# Side-chain replacements in a nanobody against a Leptospira response regulatory domain-containing protein

The site on this Leptospira response regulatory domain-containing protein posed a mixed chemical problem. It consisted largely of loops, where nonpolar side chains lay among exposed backbone groups, hydroxyls and charges, so a binder had to cover the former without leaving the latter short of partners. All structures and binding effects described here were computed rather than measured.

Target sequence: MKVLVLDSGATVRKIISSFFPSEDFQIVEAATAKEGLDLAFQESFDLITIGMVLPDADGFSVCKIIRGSLRDKKSSACKDSKIYLITSGDIDSNRDKAIEFGFDGIYPKPSGIEEFKAVIEKIIELAYGQENTTHVVSQDHKKIAIVDDSELNLLLLGKILKKNGFQVQAFTEGKKALEFLLSTDMEISHIFTDWVMPDFSGEEFVEAMRKQNRFDSIPIAVITGLEENEGISISKLPKNVQILHKPYSERSILEYIQKN

Starting nanobody: QVQLVESGGGLVQAGGSLRLSCAASGFTSGILMMRWYRQAPGKEREWVAAIEWDDGETYYADSVKGRFTISRDNAKNTVYLQMNSLKPEDTAVYYCNVIEDNGEDGPNGYWGQGTQVTVSA

Structure prediction before any mutation:
């Protein structure tokens, strides 16, 4: 496992680096956004930790460039890396922006050594964890369709799913998703759909899917910011359809897939 | 109310030197970092140098390494930029920036009004 630790604080970098077992991890440290980006475009890293405040930029800008910006018309070597924001700023107010900019998680910059250790151990488990998921997930029947009229939302959810070994079929229109599903021999294991979409709503998509008996076994997750009393009744949802409320996390997506 | 007072700008011939100062006041927490940026006419603002307040670690843009030195006086909450071997391309408005050590959102902090540096050929 190769790790890039990007933080302006030398002490913070040393603390973070000390929690990676040296036998299993190669650590590269960087203090500035320029150094970190040069490394991320030159070499591949499995894991990147980024501090919010850097001498020459902010951590959001660095992540955005790594994830999808071009540098001299080239993608970074780390476009699909696990990237975590470590910040002394407020976690709740920054969570949505961190997801938007392509972070896999946001964690507080703790004042205590035990909290730092817990954060790093969790990050290692997510990136290095070899339980029954690493080989099975990447090669198995886990093909997932995602439907959302927002290309940004498709990009964000698609990144989560692809990093966890799923093949993704993304659609900006429910009608095109339905046409694909009706015509394909591909076995889709899960479907994620937005509820509110122009022209062909998530409700219409779910209803059409459940008119086809062959699709009844495919679990559908409705991703919505609506509360239950604002237009979605759980008791009125078809079989094997669940609501996932925004904001979602990688953990909540994976837990849903595991249960269904 | 956070205030930044910049001084030391002016007109100088190429090869000359200037020393910029920026005094910070009105913050309720300590200083995390102070930075210098510059903006030439018709160009985007660019980072020049930074100093971490606690340990004094310094950082420089490649275009100024070896010519500019950032330093601080913790007792006066003041950052300095010693600019040596100045070139016409160093002509810009120089901005001071401070980041408070208070756990606030966003890394941008507070900005000064800027001081003009003009380097004649």
């Amino acid at each position: 496992m190769k790790v890039l630790v990007l933080d302006s604080g030398a002490t913070v970098r040393k603390i973070i680096s000390s929690f990676f077992p040296s036998e299993d991890f190669q650590i590269v440290e960087a203090a500035t956004a320029k150094e970190g980006l040069d490394l991320a475009f030159q070499e591949s890293f499995d894991l990147i930790t980024i501090g919010m405040v850097l001498p020459d930029a902010d951590g959001f800008s660095v992540c955005k460039i790594i994830r999808g910006s071009l540098r001299d018309k080239k993608s970074s070597a780390c476009k699909d890396s696990k990237i975590y924001l470590i910040t002394s700023g407020d976690i709740d107010s920054n969570r949505d922006k961190a997801i938007e900019f392509g972070f896999d998680g946001i964690y507080p910059k703790p004042s205590g050594i035990e909290e730092f250790k817990a954060v790093i151990e969790k990050i290692i488990e997510l990136a290095y964890g070899q339980e029954n998921t690493t080989h099975v997930v990447s090669q198995d029947h886990k093909k997932i369709a995602i439907v959302d009229d927002s290309e940004l939302n498709l990009l964000l959810l698609g990144k989560i799913l692809k990093k966890n070994g799923f093949q993704v079929q993304a659609f900006t229109e429910g009608k095109k998703a339905l046409e694909f599903l009706l015509s394909t021999d591909m076995e889709i294991s899960h479907i994620f759909t937005d509820w509110v979409m122009p022209d062909f709503s998530g409700e219409e998509f779910v209803e059409a899917m459940r008119k086809q008996n062959r699709f009844d076994s495919i679990p559908i997750a409705v991703i919505t910011g609506l509360e239950e009393n604002e237009g979605i009744s759980i008791s009125k949802l078809p079989k094997n359809v669940q609501i996932l409320h925004k904001p979602y996390s990688e953990r909540s997506i994976l837990e849903y897939i595991q249960k269904n | 109310q956070v205030q930044l007072v910049e001084s030391g700008g002016g007109l100088v011939q190429a090869g000359g030197s200037l020393r910029l100062s920026c005094a910070a006041s009105g913050f309720t927490s300590g200083i995390l970092m102070m930075r210098w940026y510059r903006q030439a006419p018709g160009k985007e603002r660019e980072w020049v140098a930074a100093i971490e307040w606690d340990d004094g670690e310094t950082y420089y843009a490649d275009s100024v390494k070896g010519r500019f030195t950032i330093s601080r006086d913790n007792a006066k909450n003041t950052v300095y930029l010693q600019m040596n071997s100045l070139k016409p391309e160093d002509t810009a408005v120089y901005y001071c920036n401070v980041i408070e050590d208070n756990g606030e959102d966003g890394p941008n902090g507070y900005w000064g009004q800027g001081t003009q540096v003009t380097v004649s050929a």

Numbering ran sequentially along each chain rather than by an antibody scheme. The starting nanobody, which served as the first working design, gathered around the target's Met52–Asp58 loop, with framework Trp47 packed on target Pro55 and Asp56 and hydrogen-bonded to the Pro55 backbone.

## 1. A50M

Swapped into the working design, A50M impaired predicted binding and was dropped. Binder Ala50, in CDR2, had packed on target Pro55, whereas the methionine candidate could not be placed reliably. The longer side chain may have crowded a space that suited a methyl group.

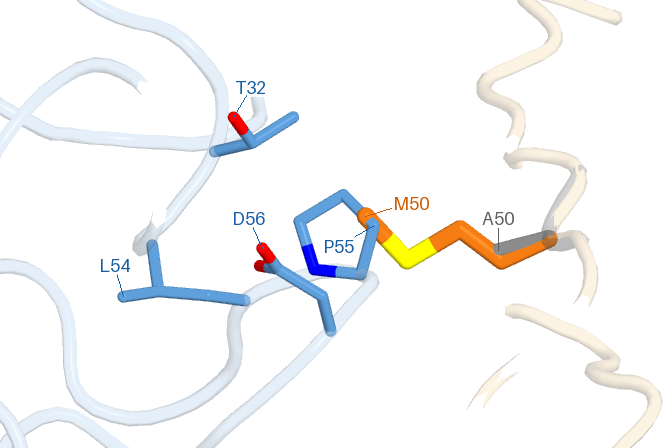
A50M overlaid on the earlier pose near target Leu54, Pro55 and Asp56, with the old side chain gray, the new one orange and the target blue. Throughout, dashed lines are the polar contacts of just the one model drawn; only those that persist from model to model count as bonds in the text.

## 2. Y59H and G103E

Together, Y59H and G103E were predicted to improve binding greatly, and both entered the working design. In CDR2, His59 kept the tyrosine's packing on target Thr32 and Pro55 but lost its hydrogen bond to the Ser8 backbone. In CDR3, Gly103 had only grazed the target; Glu103 packed on target Met52, Val53 and Ser88 and hydrogen-bonded to Thr87 and the Ser88 backbone.

Binder Glu57 also gained a salt bridge to target Arg13 and a hydrogen bond to the Ala10 backbone, while binder Asp62 lost its salt bridge to target Lys34. Filling the space at 103 was a plausible benefit, but neither replacement was tested alone.

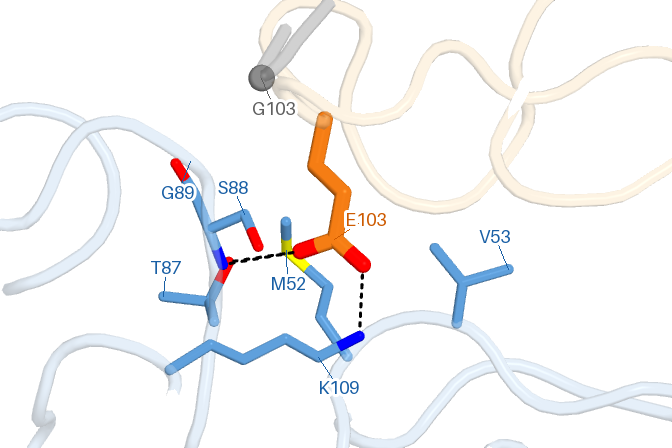
G103E beside target Met52, Val53, Thr87 and Ser88.

## 3. H59Y and P107I

Bearing H59Y and P107I, the binder was predicted to bind far less strongly, and neither was kept. His59 had contacted target Thr32 and Pro55, and CDR3 Pro107 had rested on target Met52, Asp58 and Phe60. No dependable pose remained. The starting design had accommodated Tyr59, which cast suspicion on the loss of proline without isolating it.

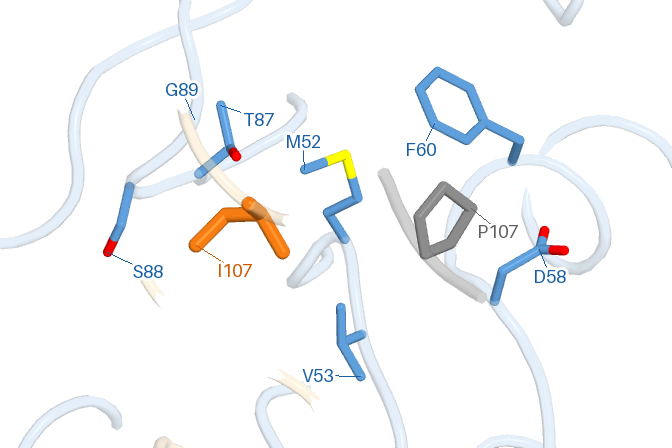
P107I overlaid on the earlier pose near target Met52, Asp58 and Phe60.

## 4. E103Q and P107L

E103Q and P107L within CDR3 strongly disfavored modelled binding and were discarded. Gln103 lost the glutamate's hydrogen bonds and merely brushed target Met52, while Leu107 traded the proline's packing for glancing contact with target Asp58 and Lys97. CDR3 appeared to have loosened, although either replacement could have been responsible.

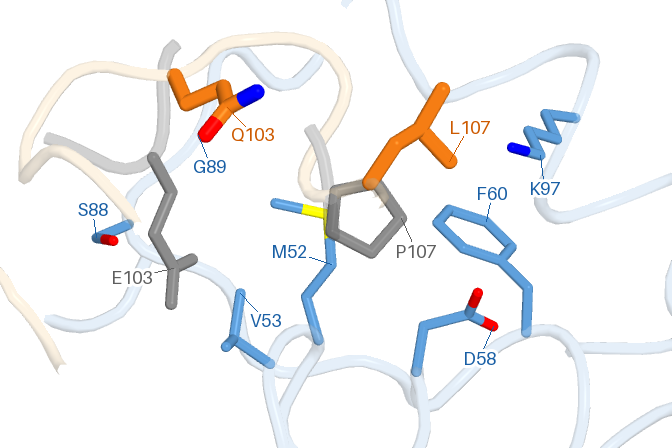
E103Q and P107L near target Met52, Asp58, Ser88 and Lys97.

## 5. R35L

Introduced into the working design, R35L severely impaired predicted binding and was not retained. Binder Arg35, in CDR1, had hydrogen-bonded to the backbone of target Leu54 and packed on Pro55. Leucine, which is shorter and has no side-chain hydrogen-bond donor, gave no credible complex.

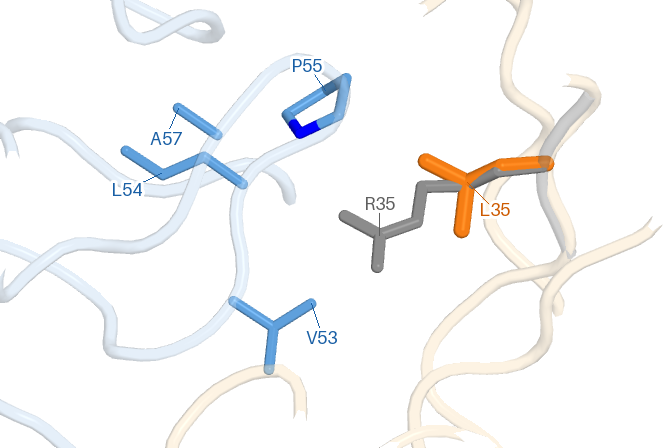
R35L overlaid on the earlier pose near target Leu54 and Pro55.

## 6. M33F

M33F was predicted to weaken binding greatly, so methionine stayed. Binder Met33, in CDR1, had lain against target Val53 and Leu54, but the candidate's position was uncertain. A rigid aromatic ring may have fitted this nonpolar patch less readily than a slender, flexible chain.

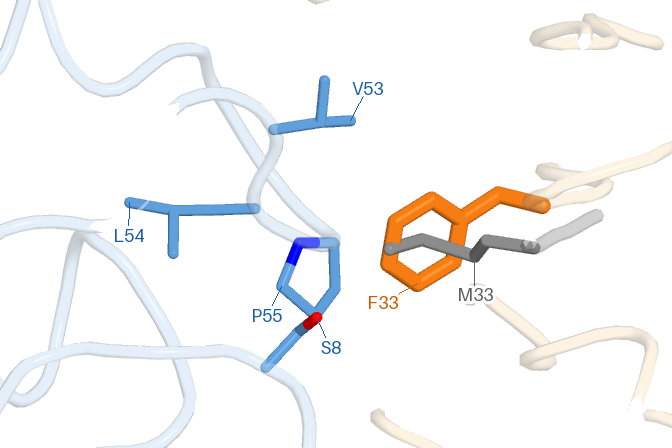
M33F beside target Val53, Leu54 and Pro55.

## 7. E52R

With E52R, the binder was expected to bind more strongly, and this candidate became the working design. In CDR2, Arg52 preserved the glutamate's hydrogen bond and packing with target Ser8 and extended onto Gly9. Binder Met33 shifted from target Val53 to Pro55. No salt bridge appeared, so greater reach offered the simplest explanation.

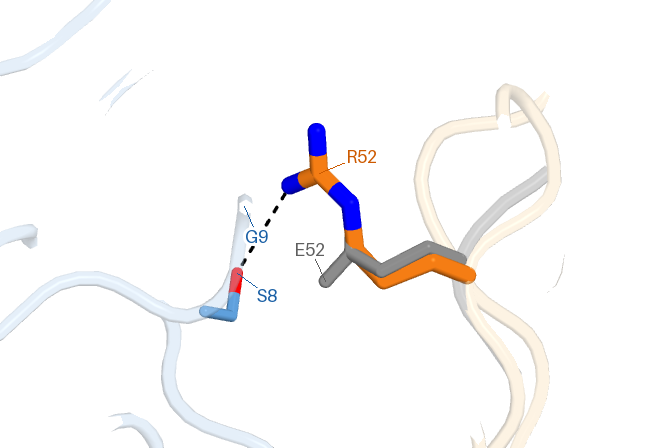
E52R beside target Ser8 and Gly9.

## 8. P107L

P107L within CDR3 strongly disfavored computed binding and was rejected. Pro107 had packed on target Asp58; leucine instead settled on target Met52, Val53 and Gly89, while binder Glu103 lost its packing on Met52 and Val53. Leucine apparently displaced a useful neighbor, and removing the proline ring may also have relaxed the loop.

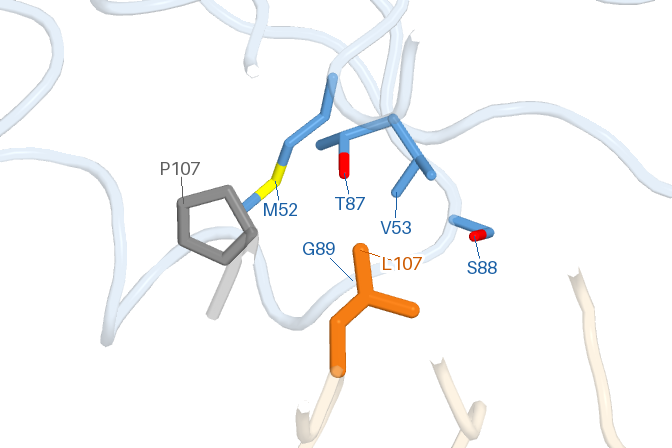
P107L near target Met52, Val53 and Gly89, with the old binder overlaid on the new pose.

## 9. R52D

Placed in the working design, R52D sharply impaired predicted binding, and arginine remained. Asp52 lost the hydrogen bond to target Ser8 and scarcely reached Ser8 or Gly9. Binder Asp55 took over from Glu57 in bonding to the target Ala10 backbone. Because glutamate at 52 had also reached Ser8, short length seemed a likelier cause than negative charge alone.

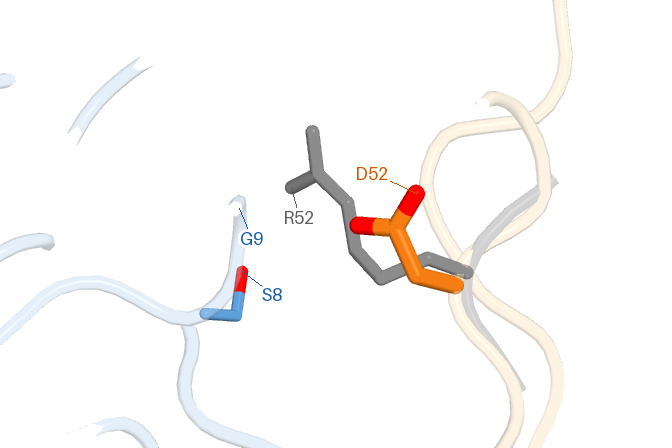
R52D beside target Ser8 and Gly9.

## 10. E103P and P107I

E103P with P107I was expected to impair binding, and neither was carried forward. Pro103 made no lasting target contact, forfeiting the glutamate's packing and its hydrogen bonds to target Thr87 and Ser88. Ile107 covered target Met52 and Val53 in place of the proline's contact with Asp58. That packing apparently failed to compensate, though the two effects were not separated.

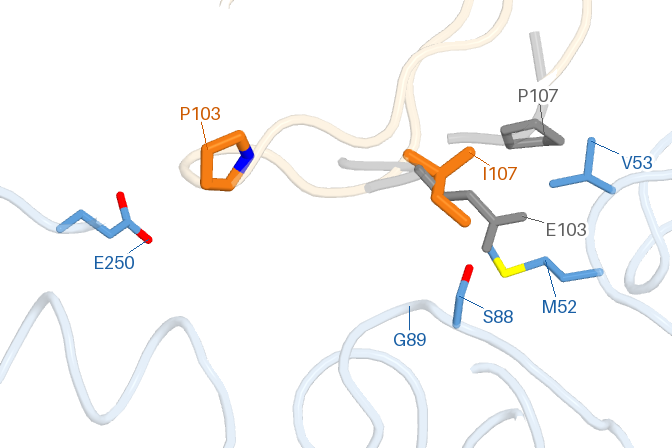
E103P and P107I near target Met52, Val53 and Ser88, with the old binder overlaid on the new pose.

## 11. H59F

Carrying H59F, the binder was predicted to bind more strongly, and the replacement joined the working design. Phe59 retained the histidine's packing on target Thr32 and Pro55 and added Ala31, suggesting that a larger, nonpolar ring suited this surface. Binder Leu32 gained packing on target Val53, and binder Glu103 a salt bridge to target Lys109, while binder Glu57 lost its bond to the target Ala10 backbone.

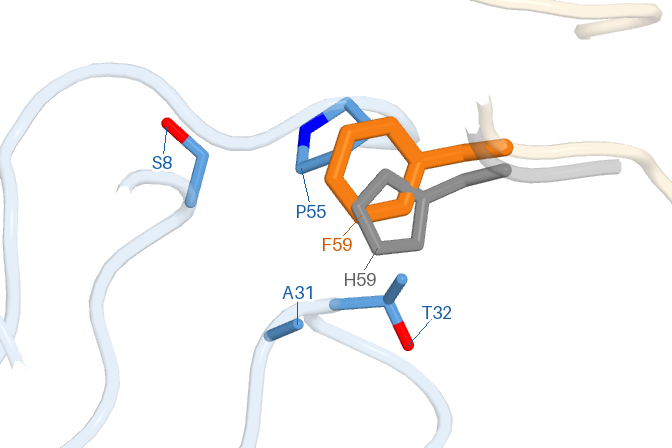
H59F beside target Ala31, Thr32 and Pro55.

## 12. F59D and N102G

F59D and N102G, in CDR2 and CDR3, heavily disfavored modelled binding and were set aside. The candidate had no trustworthy pose. Phe59 had covered target Ala31, Thr32 and Pro55, whereas binder Asn102 had only skimmed target Ser88 and Gly89. Exchanging the ring for a small charged group was the likelier cause, but added flexibility from glycine could not be excluded.

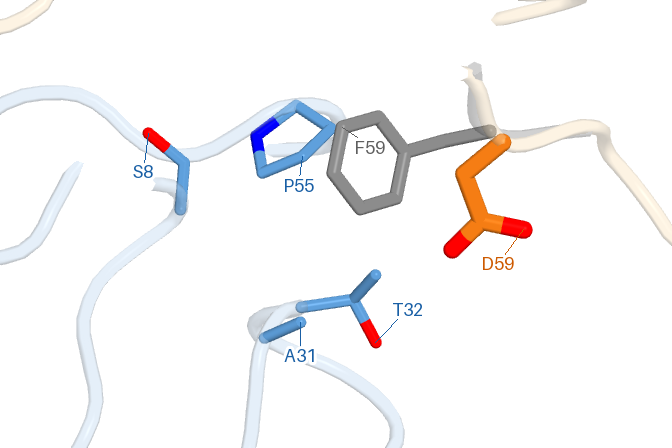
F59D overlaid on the earlier pose near target Ala31, Thr32 and Pro55.

## 13. P107V

Swapped into the working design, P107V impaired computed binding, so proline was kept. Valine left the proline's partners, target Asp58 and Phe60, for Met52 and Val53. Binder Leu32 lost target Val53, and the salt bridge from binder Glu103 to target Lys109 disappeared. Like leucine, valine seemed unable to hold CDR3 as proline had.

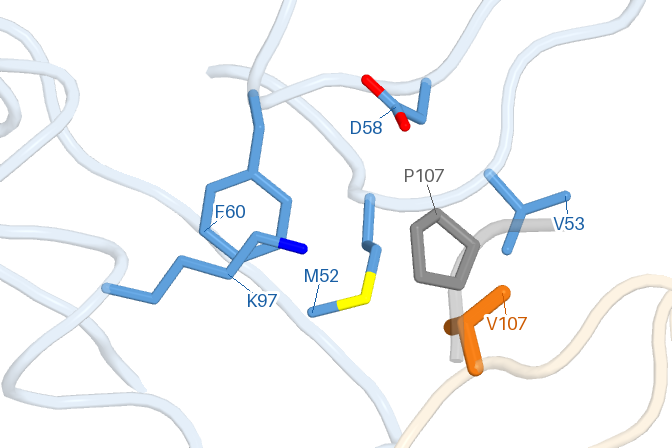
P107V near target Met52, Val53, Asp58 and Phe60.

## 14. E103Q

E103Q made little difference to predicted binding, and the working design kept glutamate. Gln103 still packed on target Val53 and Ser88 and hydrogen-bonded to Thr87, but lost the Met52 contact, the Ser88 backbone bond and the Lys109 salt bridge. The contacts did not explain why these losses cost so little. The charge appeared dispensable here, which pointed toward P107L as the main liability in candidate 4.

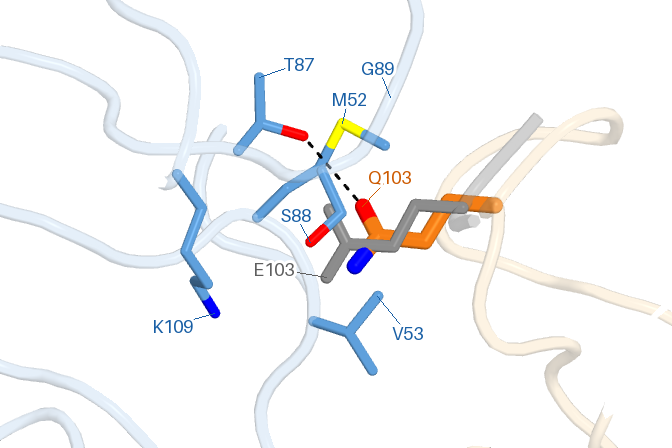
E103Q beside target Val53, Thr87, Ser88 and Lys109.

## 15. M33R

Bearing M33R, the binder was expected to bind much less strongly, and the replacement was dropped. Met33 had packed on target Leu54 and Pro55; arginine yielded no well-defined complex. Together with phenylalanine, this suggested a snug, nonpolar space intolerant of added bulk and perhaps of charge.

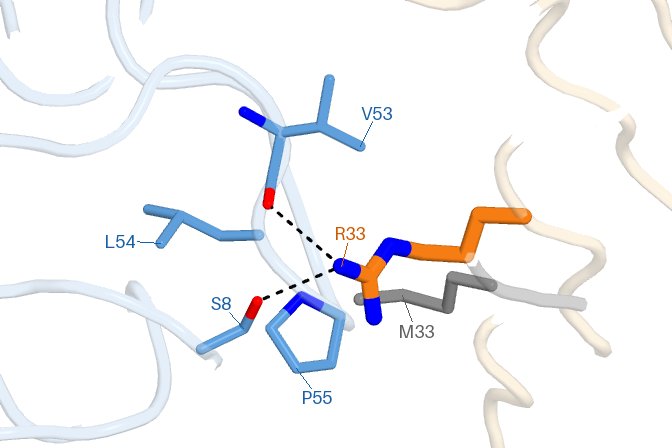
M33R beside target Val53, Leu54 and Pro55.

## 16. R35M

R35M within CDR1 strongly disfavored predicted binding and was not adopted. Arg35 had packed on target Pro55 and bonded to the Leu54 backbone, and with methionine the binder could not be positioned with confidence. Neither leucine nor the longer methionine had sufficed, implying a need for arginine's polar tip.

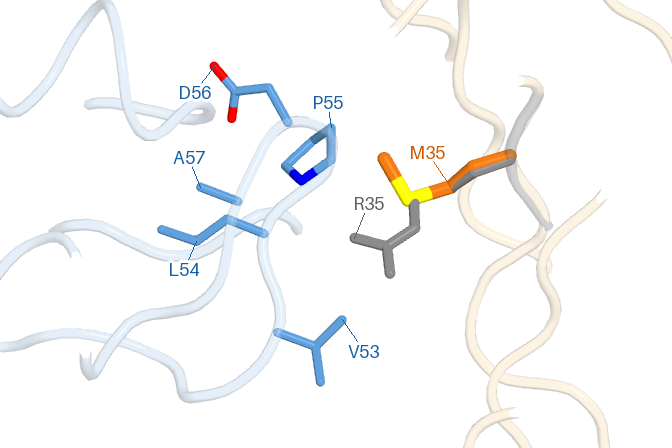
R35M overlaid on the earlier pose near target Leu54 and Pro55.

## The final design and the site's preferences

Candidate 11 was the best overall. It differed from the start by E52R, Y59F and G103E, and was predicted to bind far better through a confidently modelled interface.

Final nanobody: QVQLVESGGGLVQAGGSLRLSCAASGFTSGILMMRWYRQAPGKEREWVAAIRWDDGETFYADSVKGRFTISRDNAKNTVYLQMNSLKPEDTAVYYCNVIEDNEEDGPNGYWGQGTQVTVSA

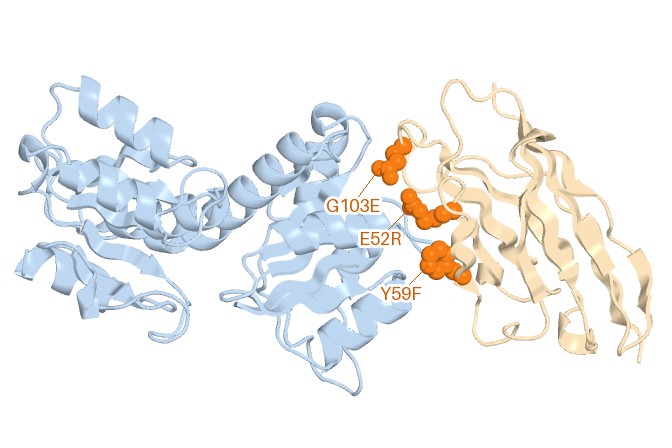
The final complex, with the target pale blue, the binder pale orange and side chains differing from the start shown as orange spheres.

The predictions favored close packing around target Val53, Leu54 and Pro55, combined with hydrogen bonds to that loop's backbone. On the binder, this meant a small side chain at 50, flexible methionine at 33 and hydrogen-bonding arginine at 35, supported by the unvaried Leu32, Trp47 and Ile99. Around this core they favored a long arginine at 52 for target Ser8 and Gly9, and a nonpolar ring at 59 for target Ala31, Thr32 and Pro55. Position 103 suited glutamate or glutamine reaching target Thr87, and 107 suited proline against target Asp58 and Phe60.

The predictions argued against added bulk at 33 or 50, nonpolar residues at 35, a short acid at 52 and, less certainly, at 59, and branched aliphatic residues at 107, even when these made new contacts.